The starting design was a nanobody that sat against the CRM domain of a Leptotrichiaceae protein, using its framework face as well as its CDR loops. Every structure and outcome described here reflects how a structure prediction model saw the interface, and none was measured in a laboratory.

Target sequence: MNSKERNFLRKRAHGLEPVVRVGKEGLTDMVIESIKSYIEKNELMKVKLLQNSLEDVNIELINEIETKAKCFFVGSVGKVMIFFKEKRDKNKLGEITKEFIEFKKKWREINE

Starting nanobody: EVQLVESGGGLVQAGGSLRLSCVASGITIKDYKMAWYRQPPGNERDWVATIEDDETYYADSVKGRFTVSRDNAKNTLYLQMNSLEPEDTATYYCWDFQEFIWGQGTLVTVSS

A model of the two together, with the target as the first chain:
Amino acid sequence: MNSKERNFLRKRAHGLEPVVRVGKEGLTDMVIESIKSYIEKNELMKVKLLQNSLEDVNIELINEIETKAKCFFVGSVGKVMIFFKEKRDKNKLGEITKEFIEFKKKWREINE
Amino acid sequence: EVQLVESGGGLVQAGGSLRLSCVASGITIKDYKMAWYRQPPGNERDWVATIEDDETYYADSVKGRFTVSRDNAKNTLYLQMNSLEPEDTATYYCWDFQEFIWGQGTLVTVSS
Repeated sequence: MNSKERNFLRKRAHGLEPVVRVGKEGLTDMVIESIKSYIEKNELMKVKLLQNSLEDVNIELINEIETKAKCFFVGSVGKVMIFFKEKRDKNKLGEITKEFIEFKKKWREINE
Repeated sequence: EVQLVESGGGLVQAGGSLRLSCVASGITIKDYKMAWYRQPPGNERDWVATIEDDETYYADSVKGRFTVSRDNAKNTLYLQMNSLEPEDTATYYCWDFQEFIWGQGTLVTVSS
């Protein structure tokens, strides 16, 4: 995923509210499973570090979420992280996946 | 059908160097985010390095000693490891952000 693709997804996430919150207990198994289950169904999500979290947003936290929840980091604003997972089943594509595929096609045509 | 195959691990004395390779098949790695992780004996996997476009990022413990790179023509990710320390002993894995898969790993053992 390149910077233009990330920017498209960040803009698409603009009006979304955080649906998973990470507190002082960090990335527990329950938190990871919540992220994994939600993003598999909904494609794009926000995860918020609460003020009582022991960490700020950092690359190690991002990498842990990406690998354990099998998703892609799109970007962050303050303590809010944005993740995306493209749906793989052509018969069950969500709207965000369809928009992203179309964006990628238009981008390739312009830059080839 | 998508595979990542790591190689280049082995036994090396402290202060030595190794270059690891991760050959991808079934996916194209050009322009996509790829990462190296390592699992020390008895521990969880730790992030080592990430490459995305022309940008590279490193864990603090390996900065200045390790270099991640790729050869798009060979569809291969590399990790050049210099000034190896016993603490670098681990199984090294590459991680793919397109299919969210691990390779099989390659063992690096650094002796005193």

Residues are numbered sequentially along each chain, not by an antibody scheme. The binder's framework residues Y37, W47 and W102, with W95 of CDR3, covered a helical patch formed by target I59, N63 and T67. Also in CDR3, F97 lay against target E66 and F72, while F100 met target K70, C71, F72 and K85. Salt bridges joined K33 of CDR1 to target E66, and E52 of CDR2 to target R6.

## Step 1: D53->E

The CDR2 edit D53->E left the prediction about the same and was not kept. D53 had only grazed target N2 and S3, whereas the longer glutamate rested against N2 and hydrogen-bonded to its backbone. Chain ends are often mobile and well hydrated, which may explain why a new bond there counted for so little.

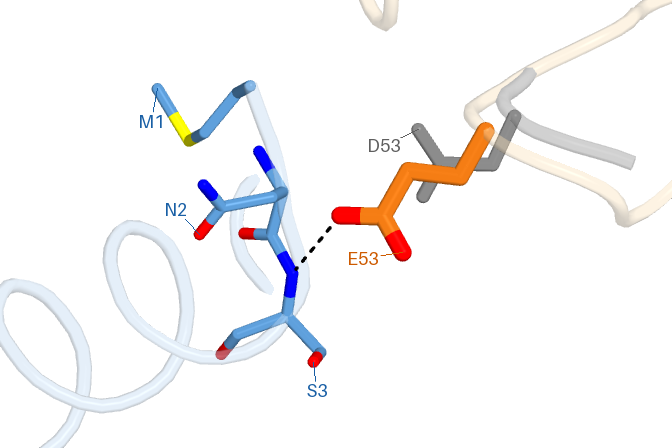
D53->E beside target M1, N2 and S3, with the old side chain in gray, the new one in orange and target residues in blue. These views use one predicted model apiece and draw its polar contacts as dashes; the discussion ignores those that don't recur across predictions.

## Step 2: Q98->I and E99->Y

Made together in CDR3, Q98->I and E99->Y were predicted to stabilize the complex, and both were carried forward. Q98 had made no lasting contact and E99 had just brushed target R88, but both new side chains settled against that arginine. Its aliphatic stem and flat guanidinium group can suit hydrocarbon and aromatic partners, a plausible source of the gain. Neither edit was tried alone, so the credit could not be divided.

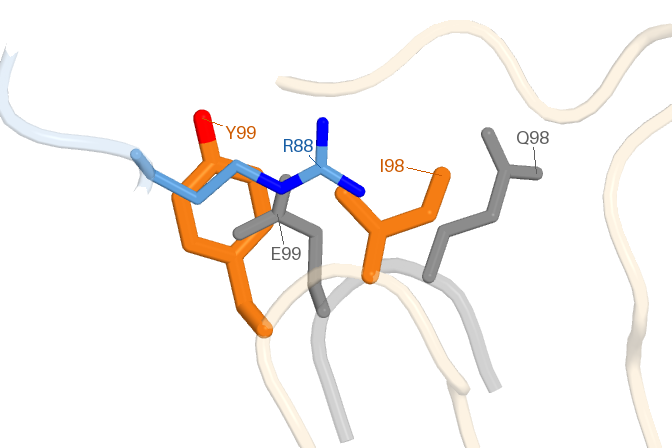
Q98->I and E99->Y with target R88.

## Step 3: F97->T

With F97->T in CDR3, the nanobody was a poorer predicted binder than the best design so far. Threonine still touched target F72 but no longer reached E66, suggesting that it was too small to replace the ring. A new backbone-to-backbone hydrogen bond between binder D31 and target M1 did not make up the difference, and F97 stayed.

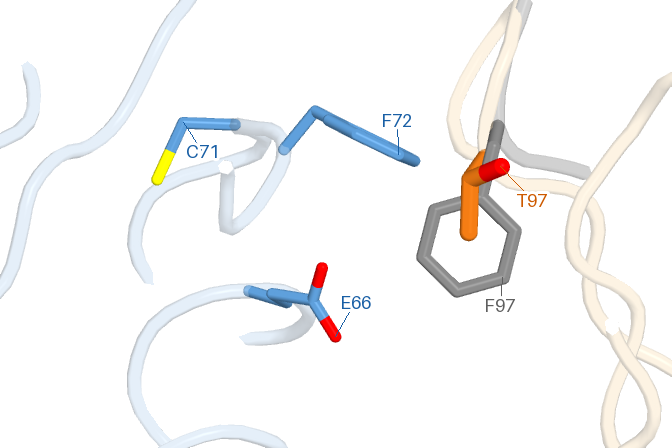
F97->T with target E66, C71 and F72.

## Step 4: F97->Q

At the same position, F97->Q came out far behind in the prediction and was dropped. The variant could not be placed reliably on the target, so its contacts were unknown. A flexible, polar amide was probably a poor substitute for the flat ring that had covered target E66 and F72.

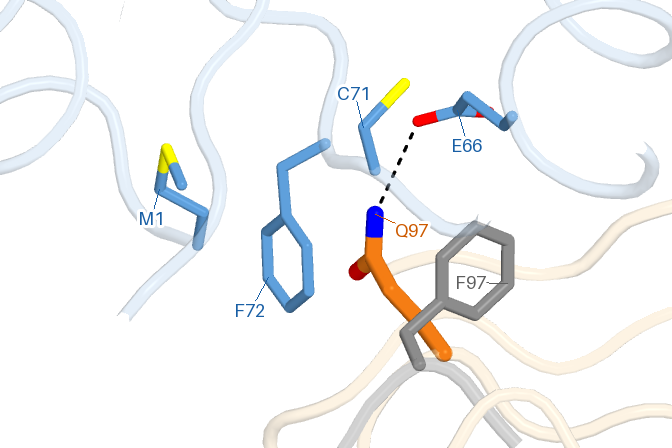
F97->Q near target M1, E66, C71 and F72.

## Step 5: E52->K

The charge reversal E52->K in CDR2 was predicted to destabilize the complex severely. E52 had formed a salt bridge with target R6 and had lain against target M1, hydrogen-bonding to its backbone. With lysine, no dependable binding arrangement emerged. The likely cause was that attraction to the arginine had turned into repulsion, and the glutamate was retained.

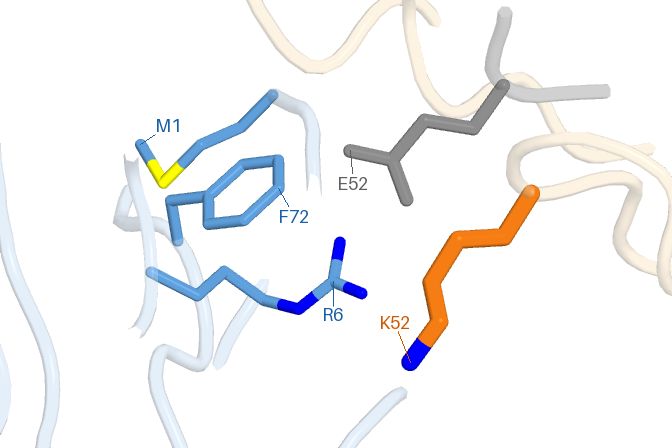
E52->K with target M1, R6 and F72.

## Step 6: K33->R

The predicted effect of K33->R in CDR1 was strongly negative, so lysine remained. K33 had bridged to target E66 and leaned on F72 while lying close to the positive charge of target R6. Arginine preserved the charge, yet left the nanobody's placement uncertain. Its broader head may have fitted badly in this space or pressed too near R6.

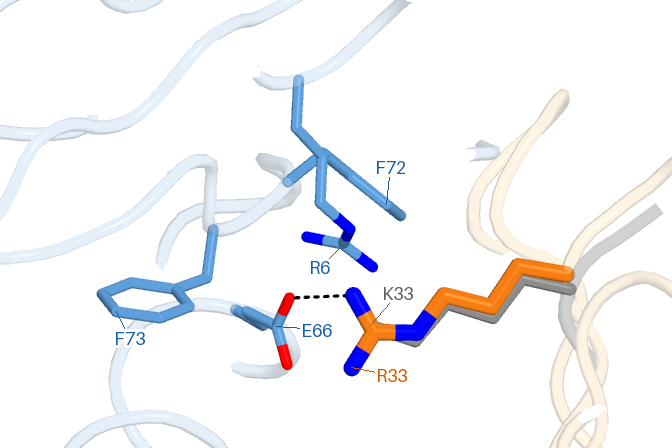
K33->R among target R6, E66, F72 and F73.

## Step 7: F97->K

F97->K in CDR3 gave a far poorer predicted binder and was discarded. A lysine might in principle have paired with target E66, but the prediction found no convincing complex. As with glutamine, the result suggested that this site needed a broad surface against target F72 more than it needed a polar partner.

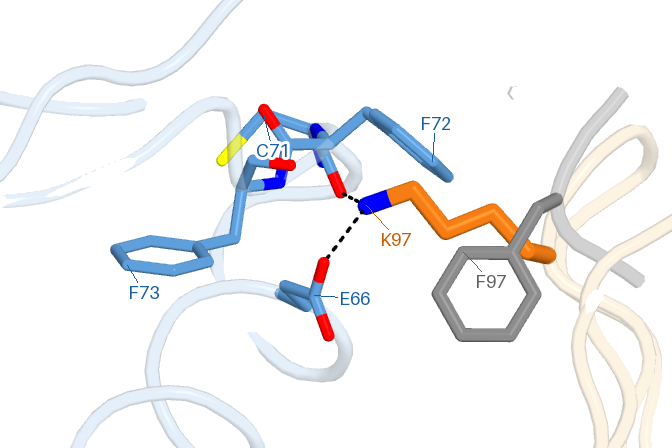
F97->K with target E66, C71, F72 and F73.

## Step 8: Y32->E

The CDR1 edit Y32->E came out ahead in the prediction and became part of the best design so far. Neither tyrosine nor glutamate held a steady contact with the target, so the contacts did not explain the gain. Longer-range attraction to basic target residues was one possibility, and an effect on the shape of the loop was another.

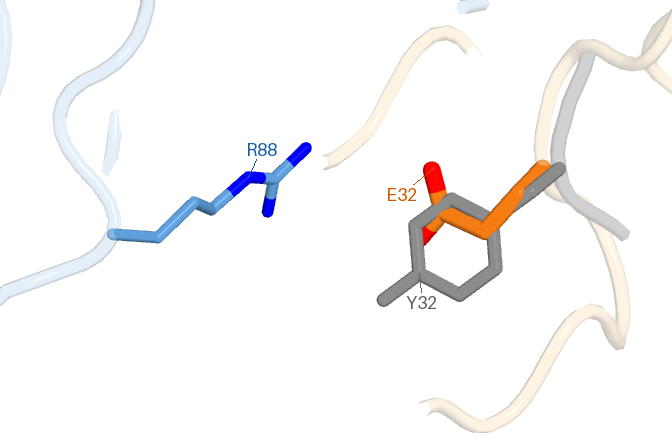
Y32->E shown with target R88.

## Step 9: F100->M

F100->M in CDR3 was expected to hurt a great deal and was not adopted. Methionine kept the contacts with target K70 and C71 but lost the one with K85. The interface also shifted elsewhere: binder W47 traded target N63 for E60, binder T50 and F97 picked up N63, and binder E52 lost its hydrogen bond to target M1. Such scattered changes suggested that the rigid ring of F100 helped to seat the whole nanobody.

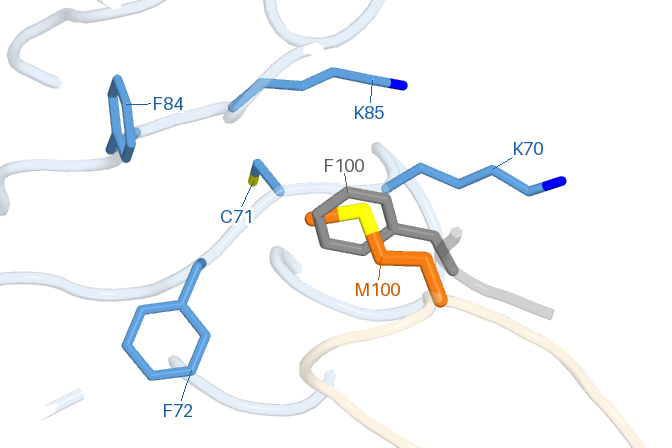
F100->M with target K70, C71, F72, F84 and K85.

## Step 10: F97->I and I98->L

The paired CDR3 edits F97->I and I98->L fell far behind in the prediction, and neither was kept. Beforehand, F97 had covered target E66 and F72, and I98 had held target R88 through packing and a backbone hydrogen bond. Afterward, the complex had no well-defined geometry. Loss of the ring would fit the earlier results at position 97, although a contribution from the leucine could not be excluded.

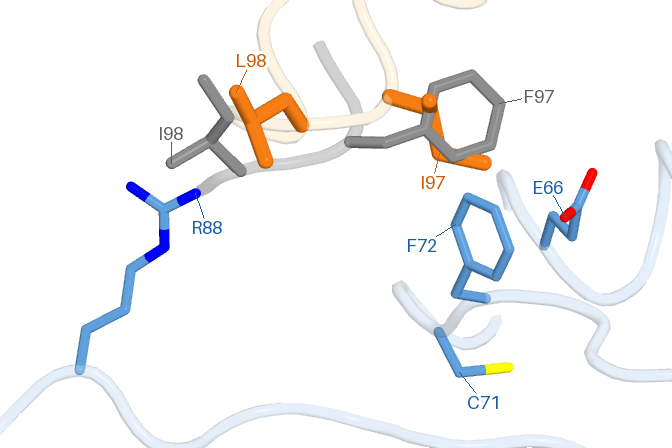
F97->I and I98->L with target E66, C71, F72 and R88.

## Step 11: F97->Y

F97->Y produced a better predicted binder and was carried forward. Tyrosine kept an aromatic ring against target F72, although the contact with E66 dropped away. In the binder's framework, E44 gained a salt bridge to target K68 while also approaching the like-charged target E64. Keeping the ring probably made the edit tolerable, but the new hydroxyl had no evident partner, and the benefit may have come from a small change in seating.

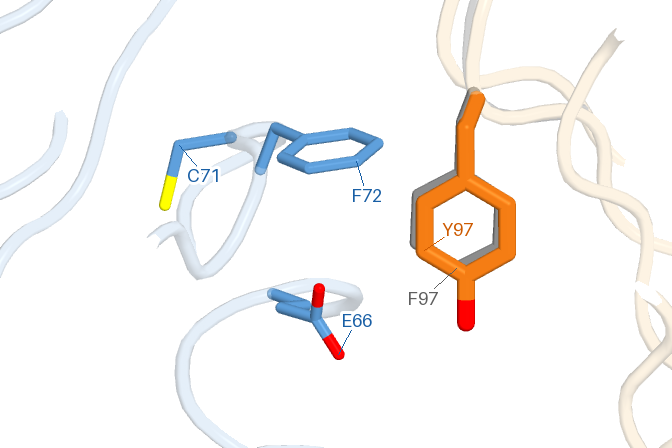
F97->Y beside target E66, C71 and F72.

## Step 12: W95->F

At the base of CDR3, W95->F was predicted to destabilize the complex, and tryptophan stayed. The smaller ring still met target T67, and binder Y97 gained a contact with target E66. However, binder E44 lost its bridge to target K68, along with its closeness to E64, and binder F100 lost touch with target K85. The bulk of tryptophan may have set how the nanobody rested on the helix.

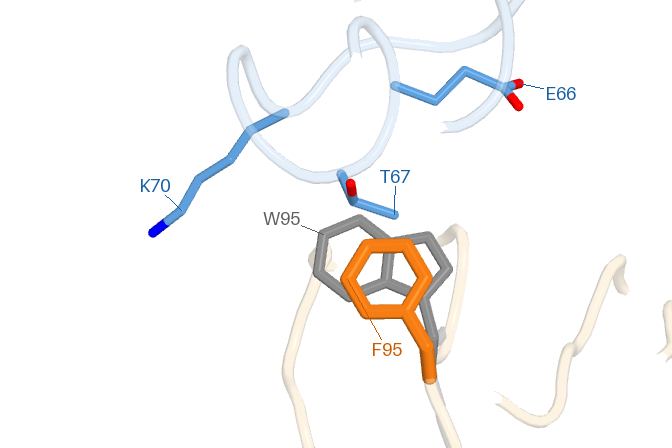
W95->F with target E66, T67 and K70.

## Step 13: W95->R

For W95->R, the predicted effect was sharply negative, and the edit was set aside. Tryptophan had lain over target T67, whereas the arginine variant had no trustworthy position on the target. It presumably suffered both from losing the large ring and from bringing a positive charge near target K70.

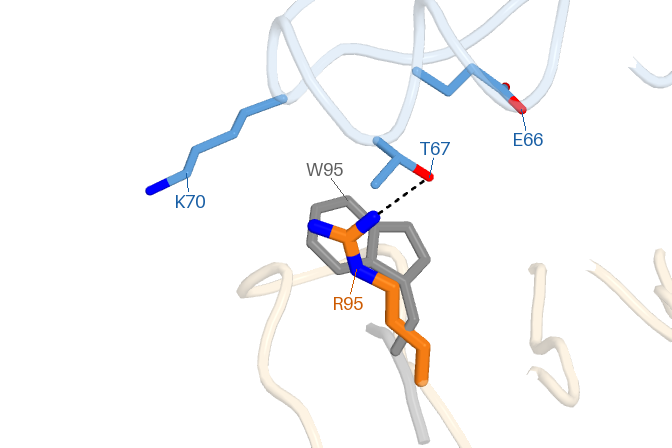
W95->R near target E66, T67 and K70.

## Step 14: F100->L

The CDR3 edit F100->L made a much poorer predicted binder and was rejected. In the best design so far, F100 touched target K70, C71, F72 and K85, but with leucine the prediction did not settle on a binding mode. Hydrophobic character alone seemed insufficient, perhaps because a short, branched side chain could not span the same surface.

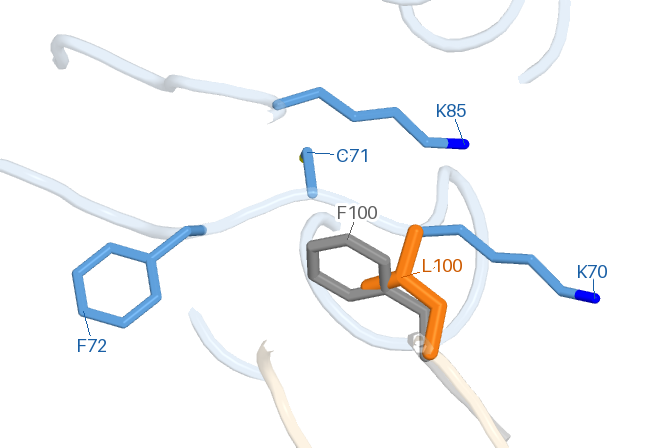
F100->L, laid onto the earlier design's pose, with target K70, C71, F72 and K85.

## Step 15: D53->G

D53->G in CDR2 came out about level in the prediction, so aspartate was left in place. Glycine gave up the faint contacts with target M1 and N2, while elsewhere binder Y97 came to rest on target E66. That the side chain could be removed at no clear cost suggested it had contributed little.

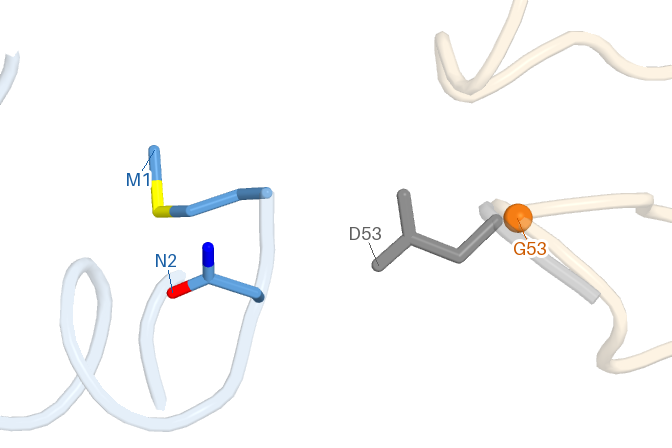
D53->G with target M1 and N2.

## Step 16: F100->M

Tried on the design that now carried Y97, F100->M was again predicted to destabilize the complex greatly and was not kept. Methionine retained target K70 and C71 but missed F72 and K85, and binder I98 no longer lay against target R88. A similar result in both backgrounds strengthened the inference that this site depended on the shape of the ring.

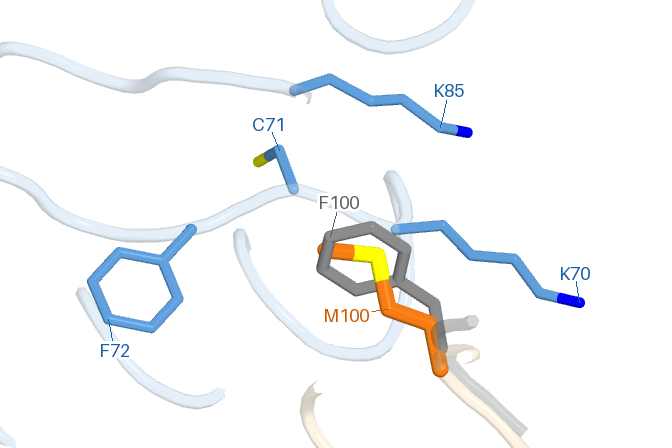
F100->M beside target K70, C71, F72 and K85.

## Step 17: Y97->E and F100->L

Combining Y97->E with F100->L was expected to hurt badly, and both edits were dropped. They removed the CDR3 rings that had shared target F72, and the variant could not be positioned with any certainty. Glutamate may also have been repelled by target E66. Since F100->L alone had already been very damaging in the prediction, the separate cost of Y97->E could not be judged.

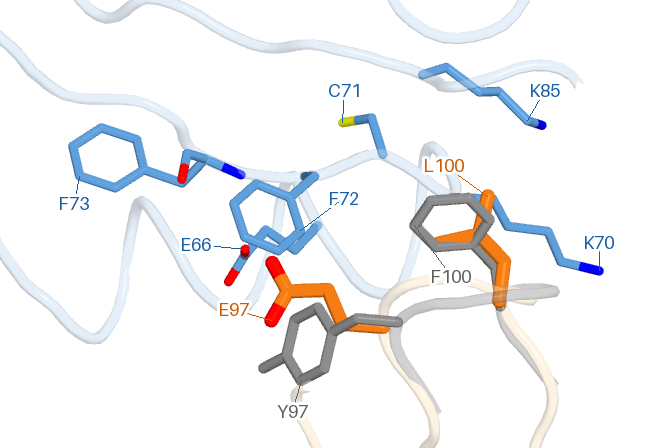
Y97->E and F100->L, laid onto the earlier design's pose, with target E66, K70, C71, F72, F73 and K85.

## Step 18: D53->S

The predicted effect of D53->S was roughly neutral, leaving the best design so far unchanged. Aspartate had skimmed target M1 and N2, and serine made no persistent contact. Together with the glutamate and glycine results, this pointed to a tolerant position at the rim of the interface.

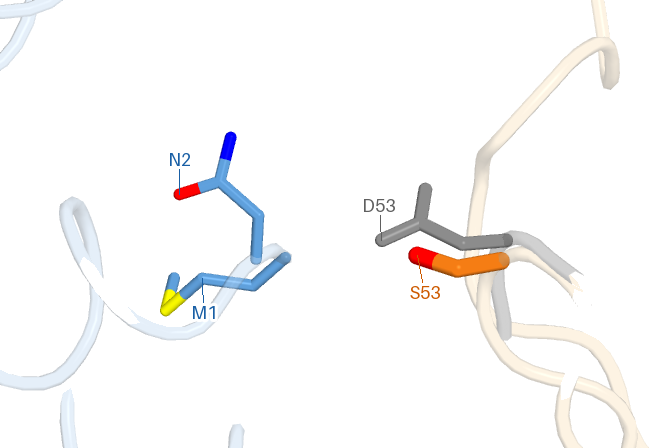
D53->S near target M1 and N2.

## The final design

The best design overall was the one reached in step 11, carrying Y32->E, F97->Y, Q98->I and E99->Y. It was a far better predicted binder than the starting design, and its interface was modelled with confidence.

Final nanobody: EVQLVESGGGLVQAGGSLRLSCVASGITIKDEKMAWYRQPPGNERDWVATIEDDETYYADSVKGRFTVSRDNAKNTLYLQMNSLEPEDTATYYCWDYIYFIWGQGTLVTVSS

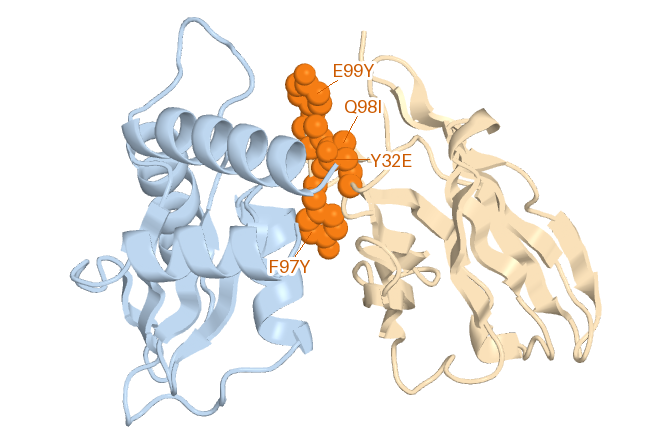
The whole final complex, with the target in pale blue, the binder in pale orange and the side chains that differ from the start as orange spheres.

## What this target wants from a binder

The predictions favored aromatic rings around target F72: tyrosine, or less well phenylalanine, at binder position 97, and phenylalanine at 100. They preferred tryptophan at binder position 95, over target T67. The framework residues Y37, W47 and W102 covered the same helical patch but were never varied. Binder I98 and Y99 were favored as a pair against target R88, and glutamate was preferred to tyrosine at binder position 32 without a steady contact to explain it.

Among the charged contacts, the predictions favored lysine at binder position 33 facing target E66, and glutamate at 52 facing target R6. The bridge from binder E44 to target K68 may have helped but was not tested directly, and binder position 53 was indifferent to the replacements tried. The edits to avoid, as modelled, were non-aromatic side chains at binder positions 97 and 100, a smaller ring or a positive charge at 95, charge reversal at 52, and even the seemingly conservative arginine at 33.